Researcher: How does an antibody grip a mostly helical surface where exposed aromatic rings lie among charges of both signs? The target is cytochrome b-c1 complex subunit 6 from green plants, and the binder is an Fv, numbered sequentially along each chain.

The target sequence is MADEEPVDQKKLLESICQSNCAKPRNGYEECVKRISGDDTGTMHCTGQYFDYLACIDKCVAPKLFGKLK

The starting Fv is VH: QVQLVQSGAEVKKPGASVKVSCKASGYTFTSSIMHWVRQAPGQGLEWMGYIYPYDGTTKYNEKFKGKATMTSDTSASTAYMELSSLRSDDTAVYYCARSDRSSPASMAYWGQGTTVTVSS VL: DIVMTQSPSTLSASVGDRVTITCKASQSFLLFRAWYQQKPGKAPKLLISDTSKLQSGVPSRFSGSGSGTEFTLTISSLQPDDFATYFCQQSFVSSITFGQGTKLEIK

Modeller: Rings generally need nonpolar cover, while buried charges need partners. Here the heavy chain covers target Thr46, Tyr49 and Phe50 and reaches the loop around Asp38, while the light chain meets target Glu14, Ser15 and Tyr28. All structures and binding effects here are computed predictions, not experimental findings.

Researcher: What's the verdict on light Phe32 to Pro?

Modeller: Neutral, with predicted binding unchanged. In CDR-L1, Phe lies against target Tyr28 and Tyr49, and Pro keeps only Tyr49. Light Leu30 gains contacts with target Gln18 and Arg25, which may offset this and some losses in CDR-H1. The starting design remains the incumbent, our best so far.

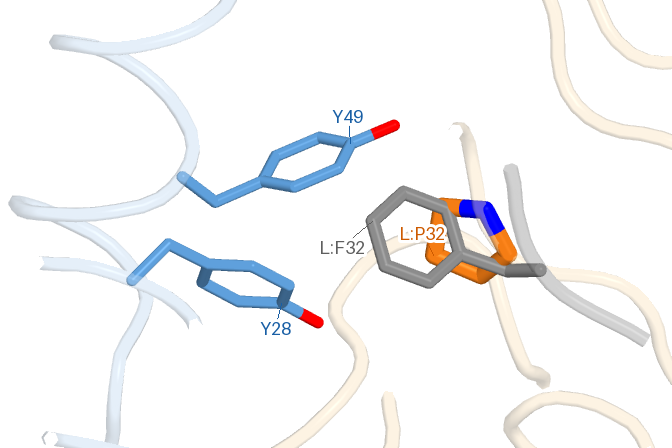
Light Phe32 to Pro beside target Tyr28 and Tyr49, with the old side chain gray, the new one orange and target residues blue. Here and below, any dashes link polar atoms that lie close in one sampled model; the discussion ignores those that don't recur across predictions.

Researcher: Does heavy Tyr52 to Val retain, exceed or fall short of the incumbent's binding?

Modeller: It falls short in the prediction. This CDR-H2 ring rests on target Thr46 and Phe50. The mutant cannot be placed reliably, so I can only infer that Val is too short to cover them.

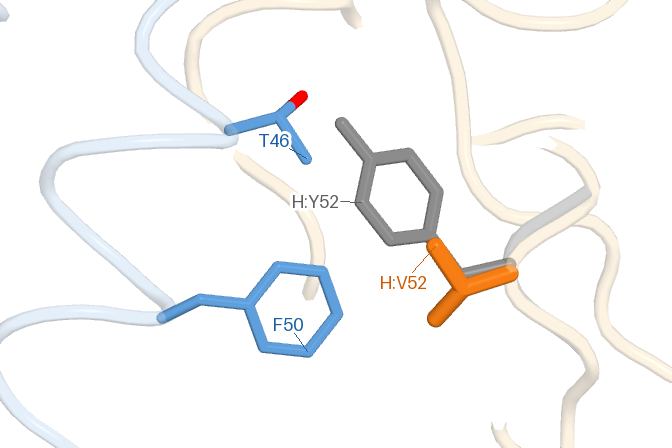
Heavy Tyr52 to Val, overlaid on the earlier pose, with target Thr46 and Phe50.

Researcher: Is the Fv a worse binder after light Phe29 to His?

Modeller: No, it is predicted to bind about the same. Either ring at this CDR-L1 position touches target Ser15, suggesting that the contact tolerates more polarity. Phe stays.

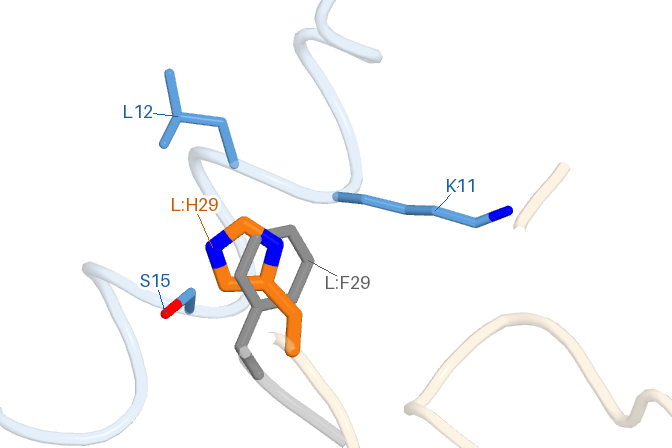
Light Phe29 to His near target Lys11, Leu12 and Ser15, with the old binder overlaid on the new pose.

Researcher: Should I expect heavy Ser102 to Asp with heavy Ala105 to Ser to leave binding intact, or change it?

Modeller: Expect a change for the worse. In CDR-H3, Ser102 makes a backbone hydrogen bond with target Tyr28 and sits against Val32 and Ile35, while heavy Ala105 grazes target Tyr49. A carboxylate may be costly beside those nonpolar residues, but the mutant's pose is uncertain and neither edit is isolated.

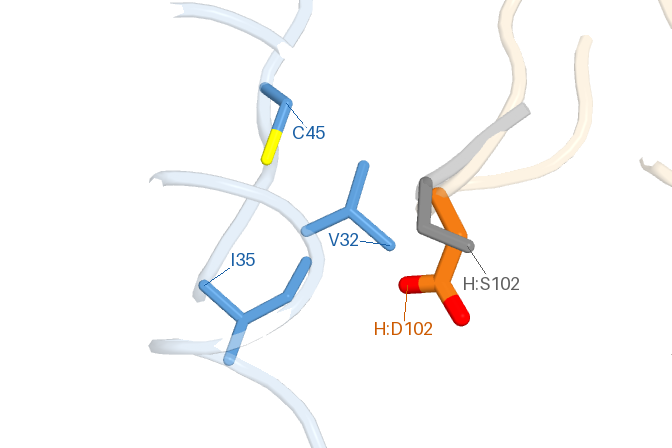
Heavy Ser102 to Asp with target Val32, Ile35 and Cys45.

Researcher: I'm deciding whether to order heavy Ser32 to Phe with light Ser95 to Glu. Does that mutant bind better or worse?

Modeller: Better; predicted binding improves. Heavy Ser32 in CDR-H1 has no stable partner, whereas Phe reaches target His44. In CDR-L3, Ser95 only brushes target Lys11, but the longer, acidic Glu lies against it and forms a salt bridge. Heavy Arg101 also gains a hydrogen bond to the target Ile35 backbone. Either edit could be responsible, and both carry forward in the new incumbent.

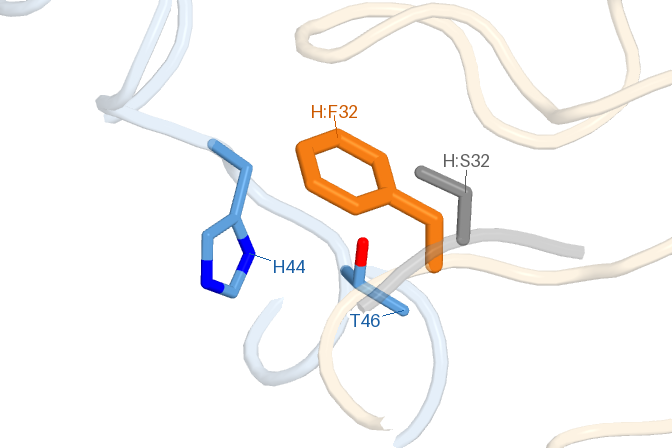
Heavy Ser32 to Phe with target His44 and Thr46.

Researcher: What's the verdict on heavy Pro104 to Ile with light Phe32 to Met?

Modeller: Unfavourable, with weaker predicted binding. In CDR-H3, Pro104 touches target Tyr49, and Ile adds Tyr28, Cys45 and Thr46. Light Met32, however, loses the ring's contacts with target Tyr28 and Tyr49. Since Pro is tolerated at light 32, losing aromaticity alone is a poor explanation. A more flexible CDR-H3 might contribute.

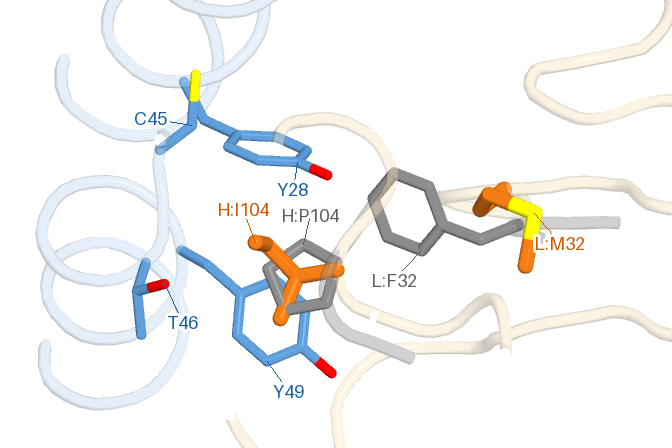
Heavy Pro104 to Ile and light Phe32 to Met with target Tyr28, Cys45, Thr46 and Tyr49.

Researcher: Does heavy Ser31 to Asp with light Phe92 to Tyr retain, exceed or fall short of the incumbent's binding?

Modeller: It is predicted to retain it. In CDR-H1, Asp keeps Ser's contact with target His44 and its backbone hydrogen bond to Thr46. In CDR-L3, Tyr still lies against target Lys11 and Glu14, and adds hydrogen bonds to Gln18 and the Ser15 backbone. These may merely replace bonds to water. Neither edit is kept.

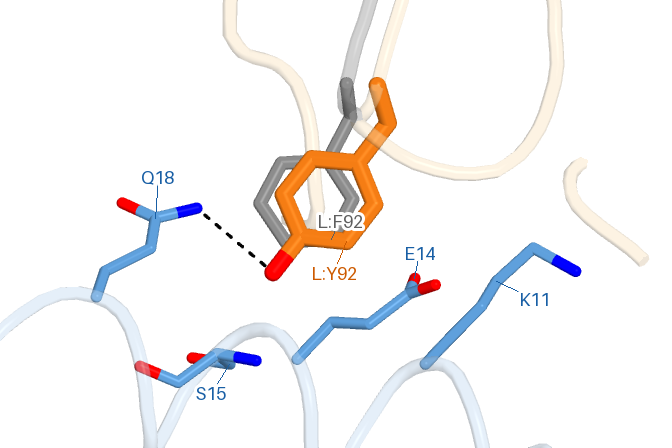
Light Phe92 to Tyr with target Lys11, Glu14, Ser15 and Gln18.

Researcher: Is the Fv a worse binder after heavy Arg101 to Trp and light Leu30 to Glu?

Modeller: Yes, its modelled binding is worse. From CDR-H3, Arg101 forms a salt bridge with target Asp38 and hydrogen bonds to the backbones of Ile35, Met43 and Cys45. Trp only leans on target Ile35 and Ser36. Light 30 goes from no lasting contact to skimming target Gln18 and Arg25. The lost polar network is the likelier cause, though the edits come together.

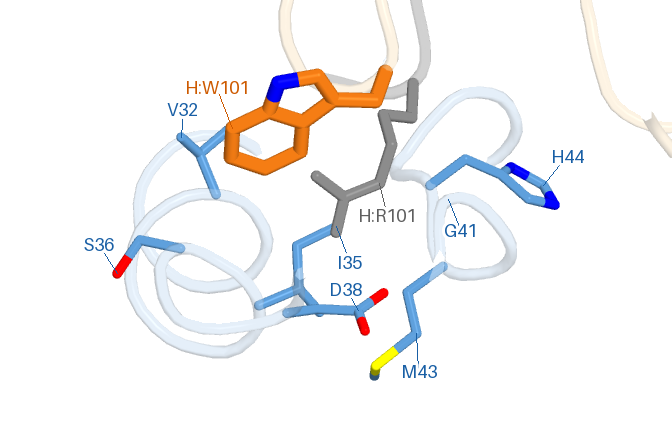
Heavy Arg101 to Trp with target residues including Ile35, Ser36, Asp38 and Met43.

Researcher: Should I expect heavy Ile33 to Leu to leave binding intact, or change it?

Modeller: Expect it to stay intact. This CDR-H1 Ile covers target Thr46, Tyr49 and Phe50. Leu misses Tyr49 but keeps the others, so a similar aliphatic side chain seems sufficient. The incumbent keeps Ile.

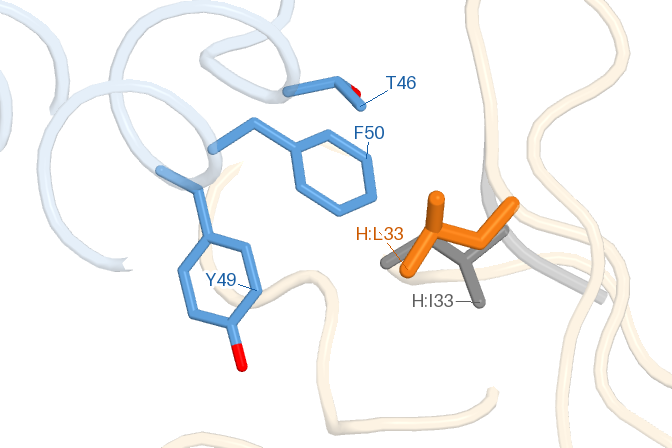
Heavy Ile33 to Leu with target Thr46, Tyr49 and Phe50.

Researcher: Suppose I order heavy Phe32 to Arg with heavy Arg101 to Lys. Does it bind better or worse?

Modeller: Worse; predicted binding drops. Heavy Arg32 still touches target His44 and adds a hydrogen bond to the Gly41 backbone. Heavy Lys101 bonds to the backbone of target Asp38, but loses the salt bridge and the bonds to Ile35 and Met43. Lys may be unable to replace Arg's broad fan of hydrogen bond donors, although the other edit could also matter.

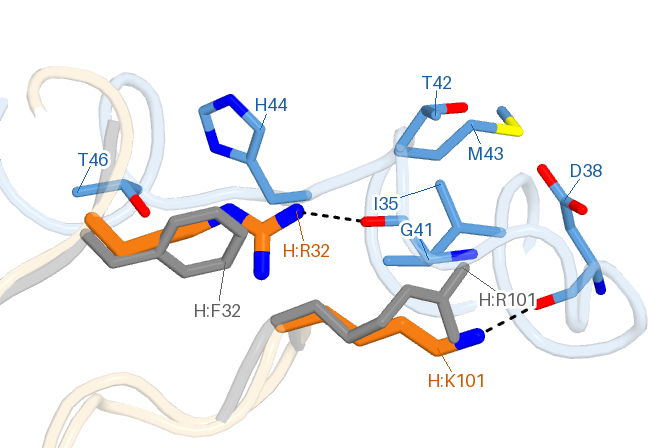
Heavy Arg101 to Lys and Phe32 to Arg with target residues including Ile35, Asp38, Gly41 and His44.

Researcher: What's the verdict on light Leu30 to Trp?

Modeller: Neutral. Computed binding is about the same. Leu has no persistent contact from this CDR-L1 position, while Trp reaches target Gln18 and Arg25. Covering those polar side chains with a ring apparently earns little, and Leu stays.

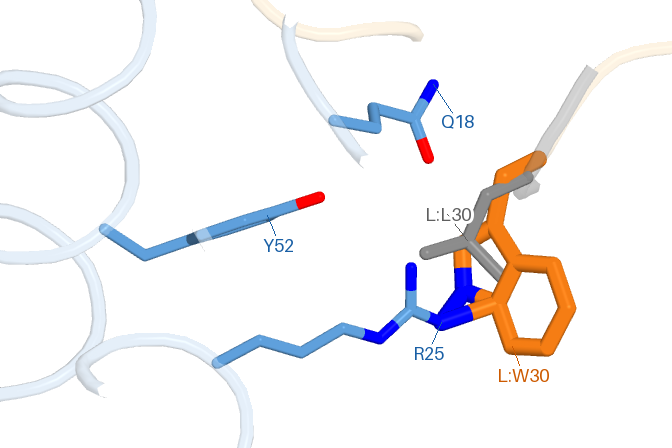
Light Leu30 to Trp with target Gln18, Arg25 and Tyr52.

Researcher: Does heavy Tyr52 to Ala with light Phe29 to Val retain, exceed or fall short of the incumbent's binding?

Modeller: It is predicted to fall far short. Heavy Ala52 keeps target Phe50 but loses Thr46, and light Val29 no longer reaches target Ser15. That agrees with Val at heavy 52 in suggesting a need for bulk there, but I cannot divide the loss between the two rings.

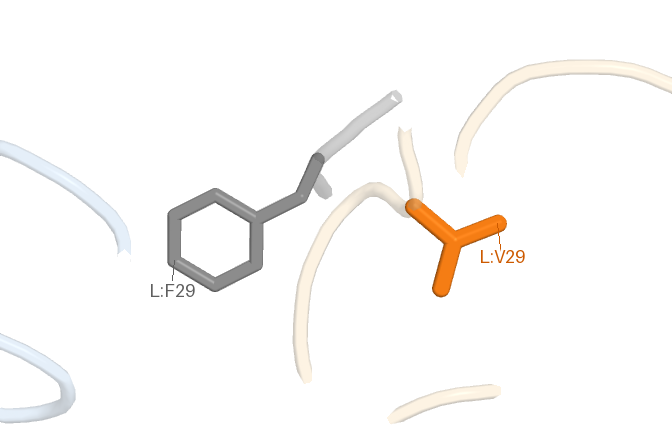
Light Phe29 to Val, with the old binder overlaid on the new pose and no target residue near enough to draw.

Researcher: Is the Fv a worse binder after heavy Phe32 to Leu?

Modeller: No, predicted binding is similar. Leu touches target His44 as Phe does, so a ring seems optional. Heavy Arg101 loses its bond to the target Ile35 backbone, and light Glu95 its packing against target Lys11, without evident cost. Phe stays.

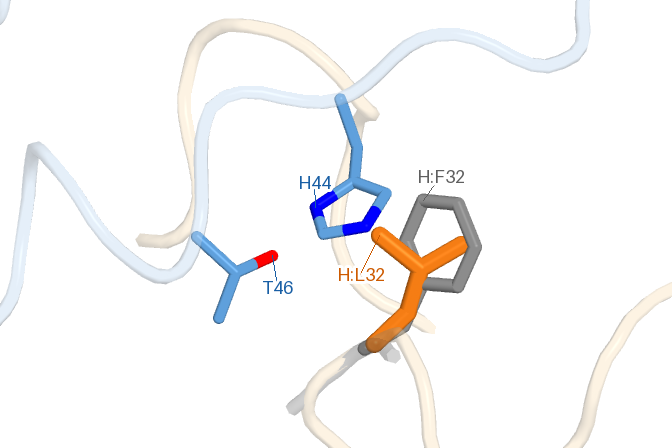
Heavy Phe32 to Leu with target His44 and Thr46.

Researcher: Should I expect heavy Ser102 to Leu with light Val93 to Lys to leave binding intact, or change it?

Modeller: Expect it to change for the worse. Heavy Leu102 preserves Ser's contacts with target Tyr28 and Val32 and adds Ile35. In CDR-L3, Val93 nestles against target Glu14, Leu53 and Ile56, whereas Lys hardly reaches Leu53, Ile56 and Asp57. The Fv also shifts on the target. A charge may suit that largely nonpolar patch poorly, though neither edit appears alone.

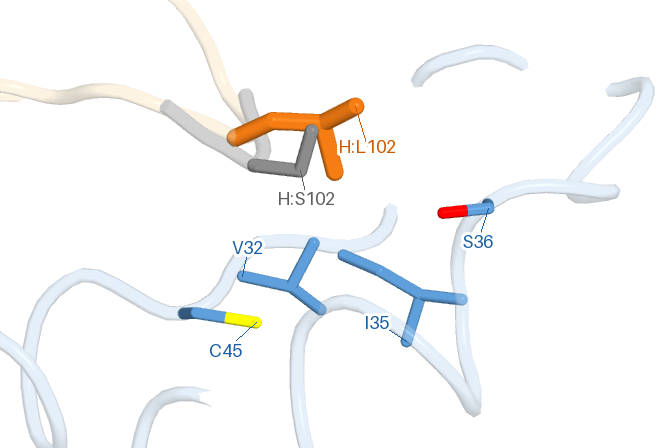
Heavy Ser102 to Leu with target Val32, Ile35, Ser36 and Cys45.

Researcher: I'm considering ordering heavy Ala105 to Lys with light Phe32 to Leu. Is it better or worse than the incumbent?

Modeller: Far worse; predicted binding drops sharply. Heavy Ala105 sits at the edge of target Tyr49, and light Phe32 contacts both that ring and target Tyr28. A long, charged Lys might crowd this junction, but without a dependable pose for the mutant, contacts cannot settle the cause.

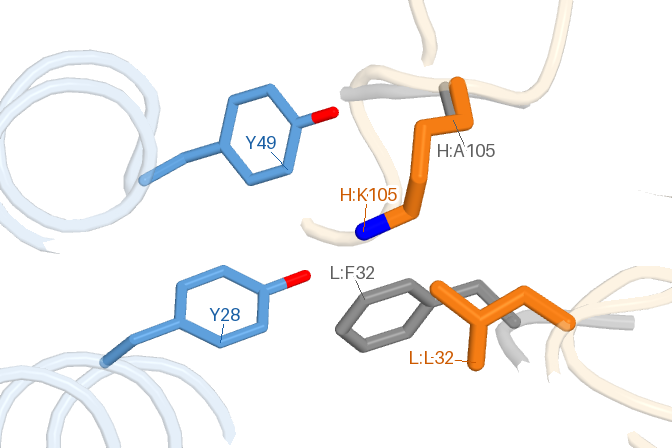
Light Phe32 to Leu and heavy Ala105 to Lys with target Tyr28 and Tyr49.

Researcher: What's the verdict on heavy Tyr50 to Ala?

Modeller: Unfavourable, with weaker modelled binding. The CDR-H2 ring rests against target Phe50, and Ala loses that contact. Heavy Lys59 gains a salt bridge with target Asp57, which apparently cannot make up for the aromatic packing.

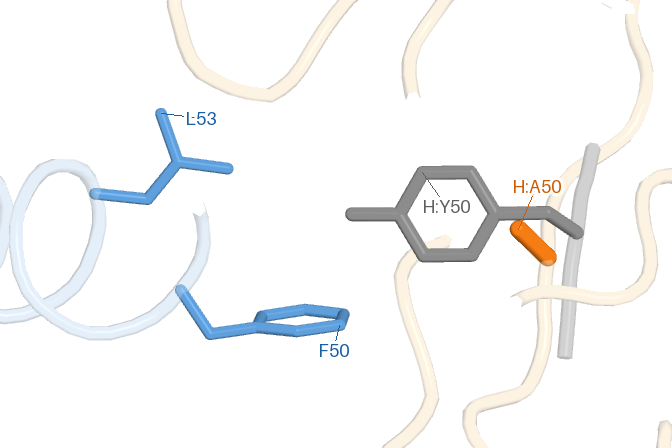
Heavy Tyr50 to Ala with target Phe50 and Leu53.

Researcher: Does light Leu31 to Asp retain, exceed or fall short of the incumbent's binding?

Modeller: It is predicted to exceed it by a wide margin. In the incumbent, this CDR-L1 Leu has no settled contact. Asp forms a hydrogen bond with target Gln18 and a salt bridge with Arg25, and light Val93 gains a backbone hydrogen bond to target Tyr49. Some light chain contacts with target Lys11 disappear, including a salt bridge from light Asp1, but matching the polar patch seems to outweigh them. This mutant becomes the incumbent.

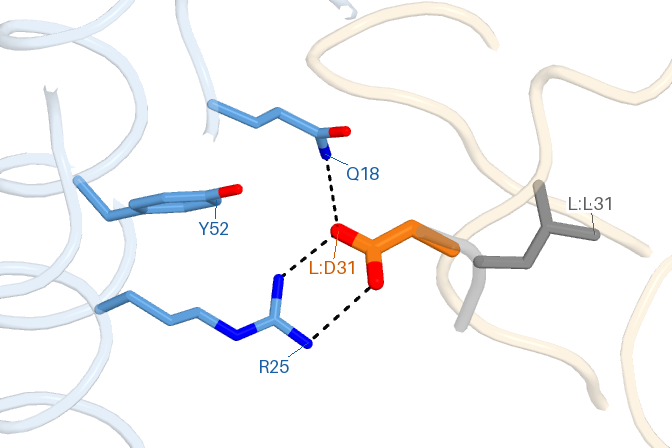
Light Leu31 to Asp with target Gln18, Arg25 and Tyr52.

Researcher: Which design ranks best overall?

Modeller: The one combining heavy Ser32 to Phe, light Ser95 to Glu and light Leu31 to Asp. Its predicted binding is far better than the starting design's, with moderate confidence in the modelled interface.

Its sequence is VH: QVQLVQSGAEVKKPGASVKVSCKASGYTFTSFIMHWVRQAPGQGLEWMGYIYPYDGTTKYNEKFKGKATMTSDTSASTAYMELSSLRSDDTAVYYCARSDRSSPASMAYWGQGTTVTVSS VL: DIVMTQSPSTLSASVGDRVTITCKASQSFLDFRAWYQQKPGKAPKLLISDTSKLQSGVPSRFSGSGSGTEFTLTISSLQPDDFATYFCQQSFVSEITFGQGTKLEIK

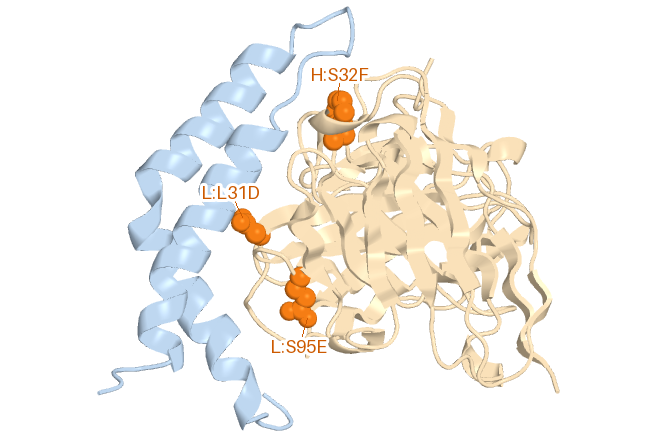
The final complex, with the target pale blue, the binder pale orange and side chains that differ from the start as orange spheres.

Researcher: What does this target want from a binder?

Modeller: The predictions favour Asp at light 31, facing target Gln18 and Arg25, and Tyr at heavy 50 and 52, covering target Phe50. Single edits support each. Paired edits suggest, less firmly, Arg at heavy 101 for the target Asp38 loop, Glu at light 95 for target Lys11, and nonpolar Val at light 93 for target Leu53 and Ile56. Heavy 32 accepts Phe or Leu against target His44, and heavy 33 accepts Ile or Leu.

They disfavour shrinking the CDR-H2 rings and, with the same caution about pairs, replacing heavy Pro104 or putting charge at heavy 102 or 105. Extra contacts alone often bring no predicted gain. The favoured design keeps the target's aromatic patch covered and offers acidic partners to the basic residues beside it.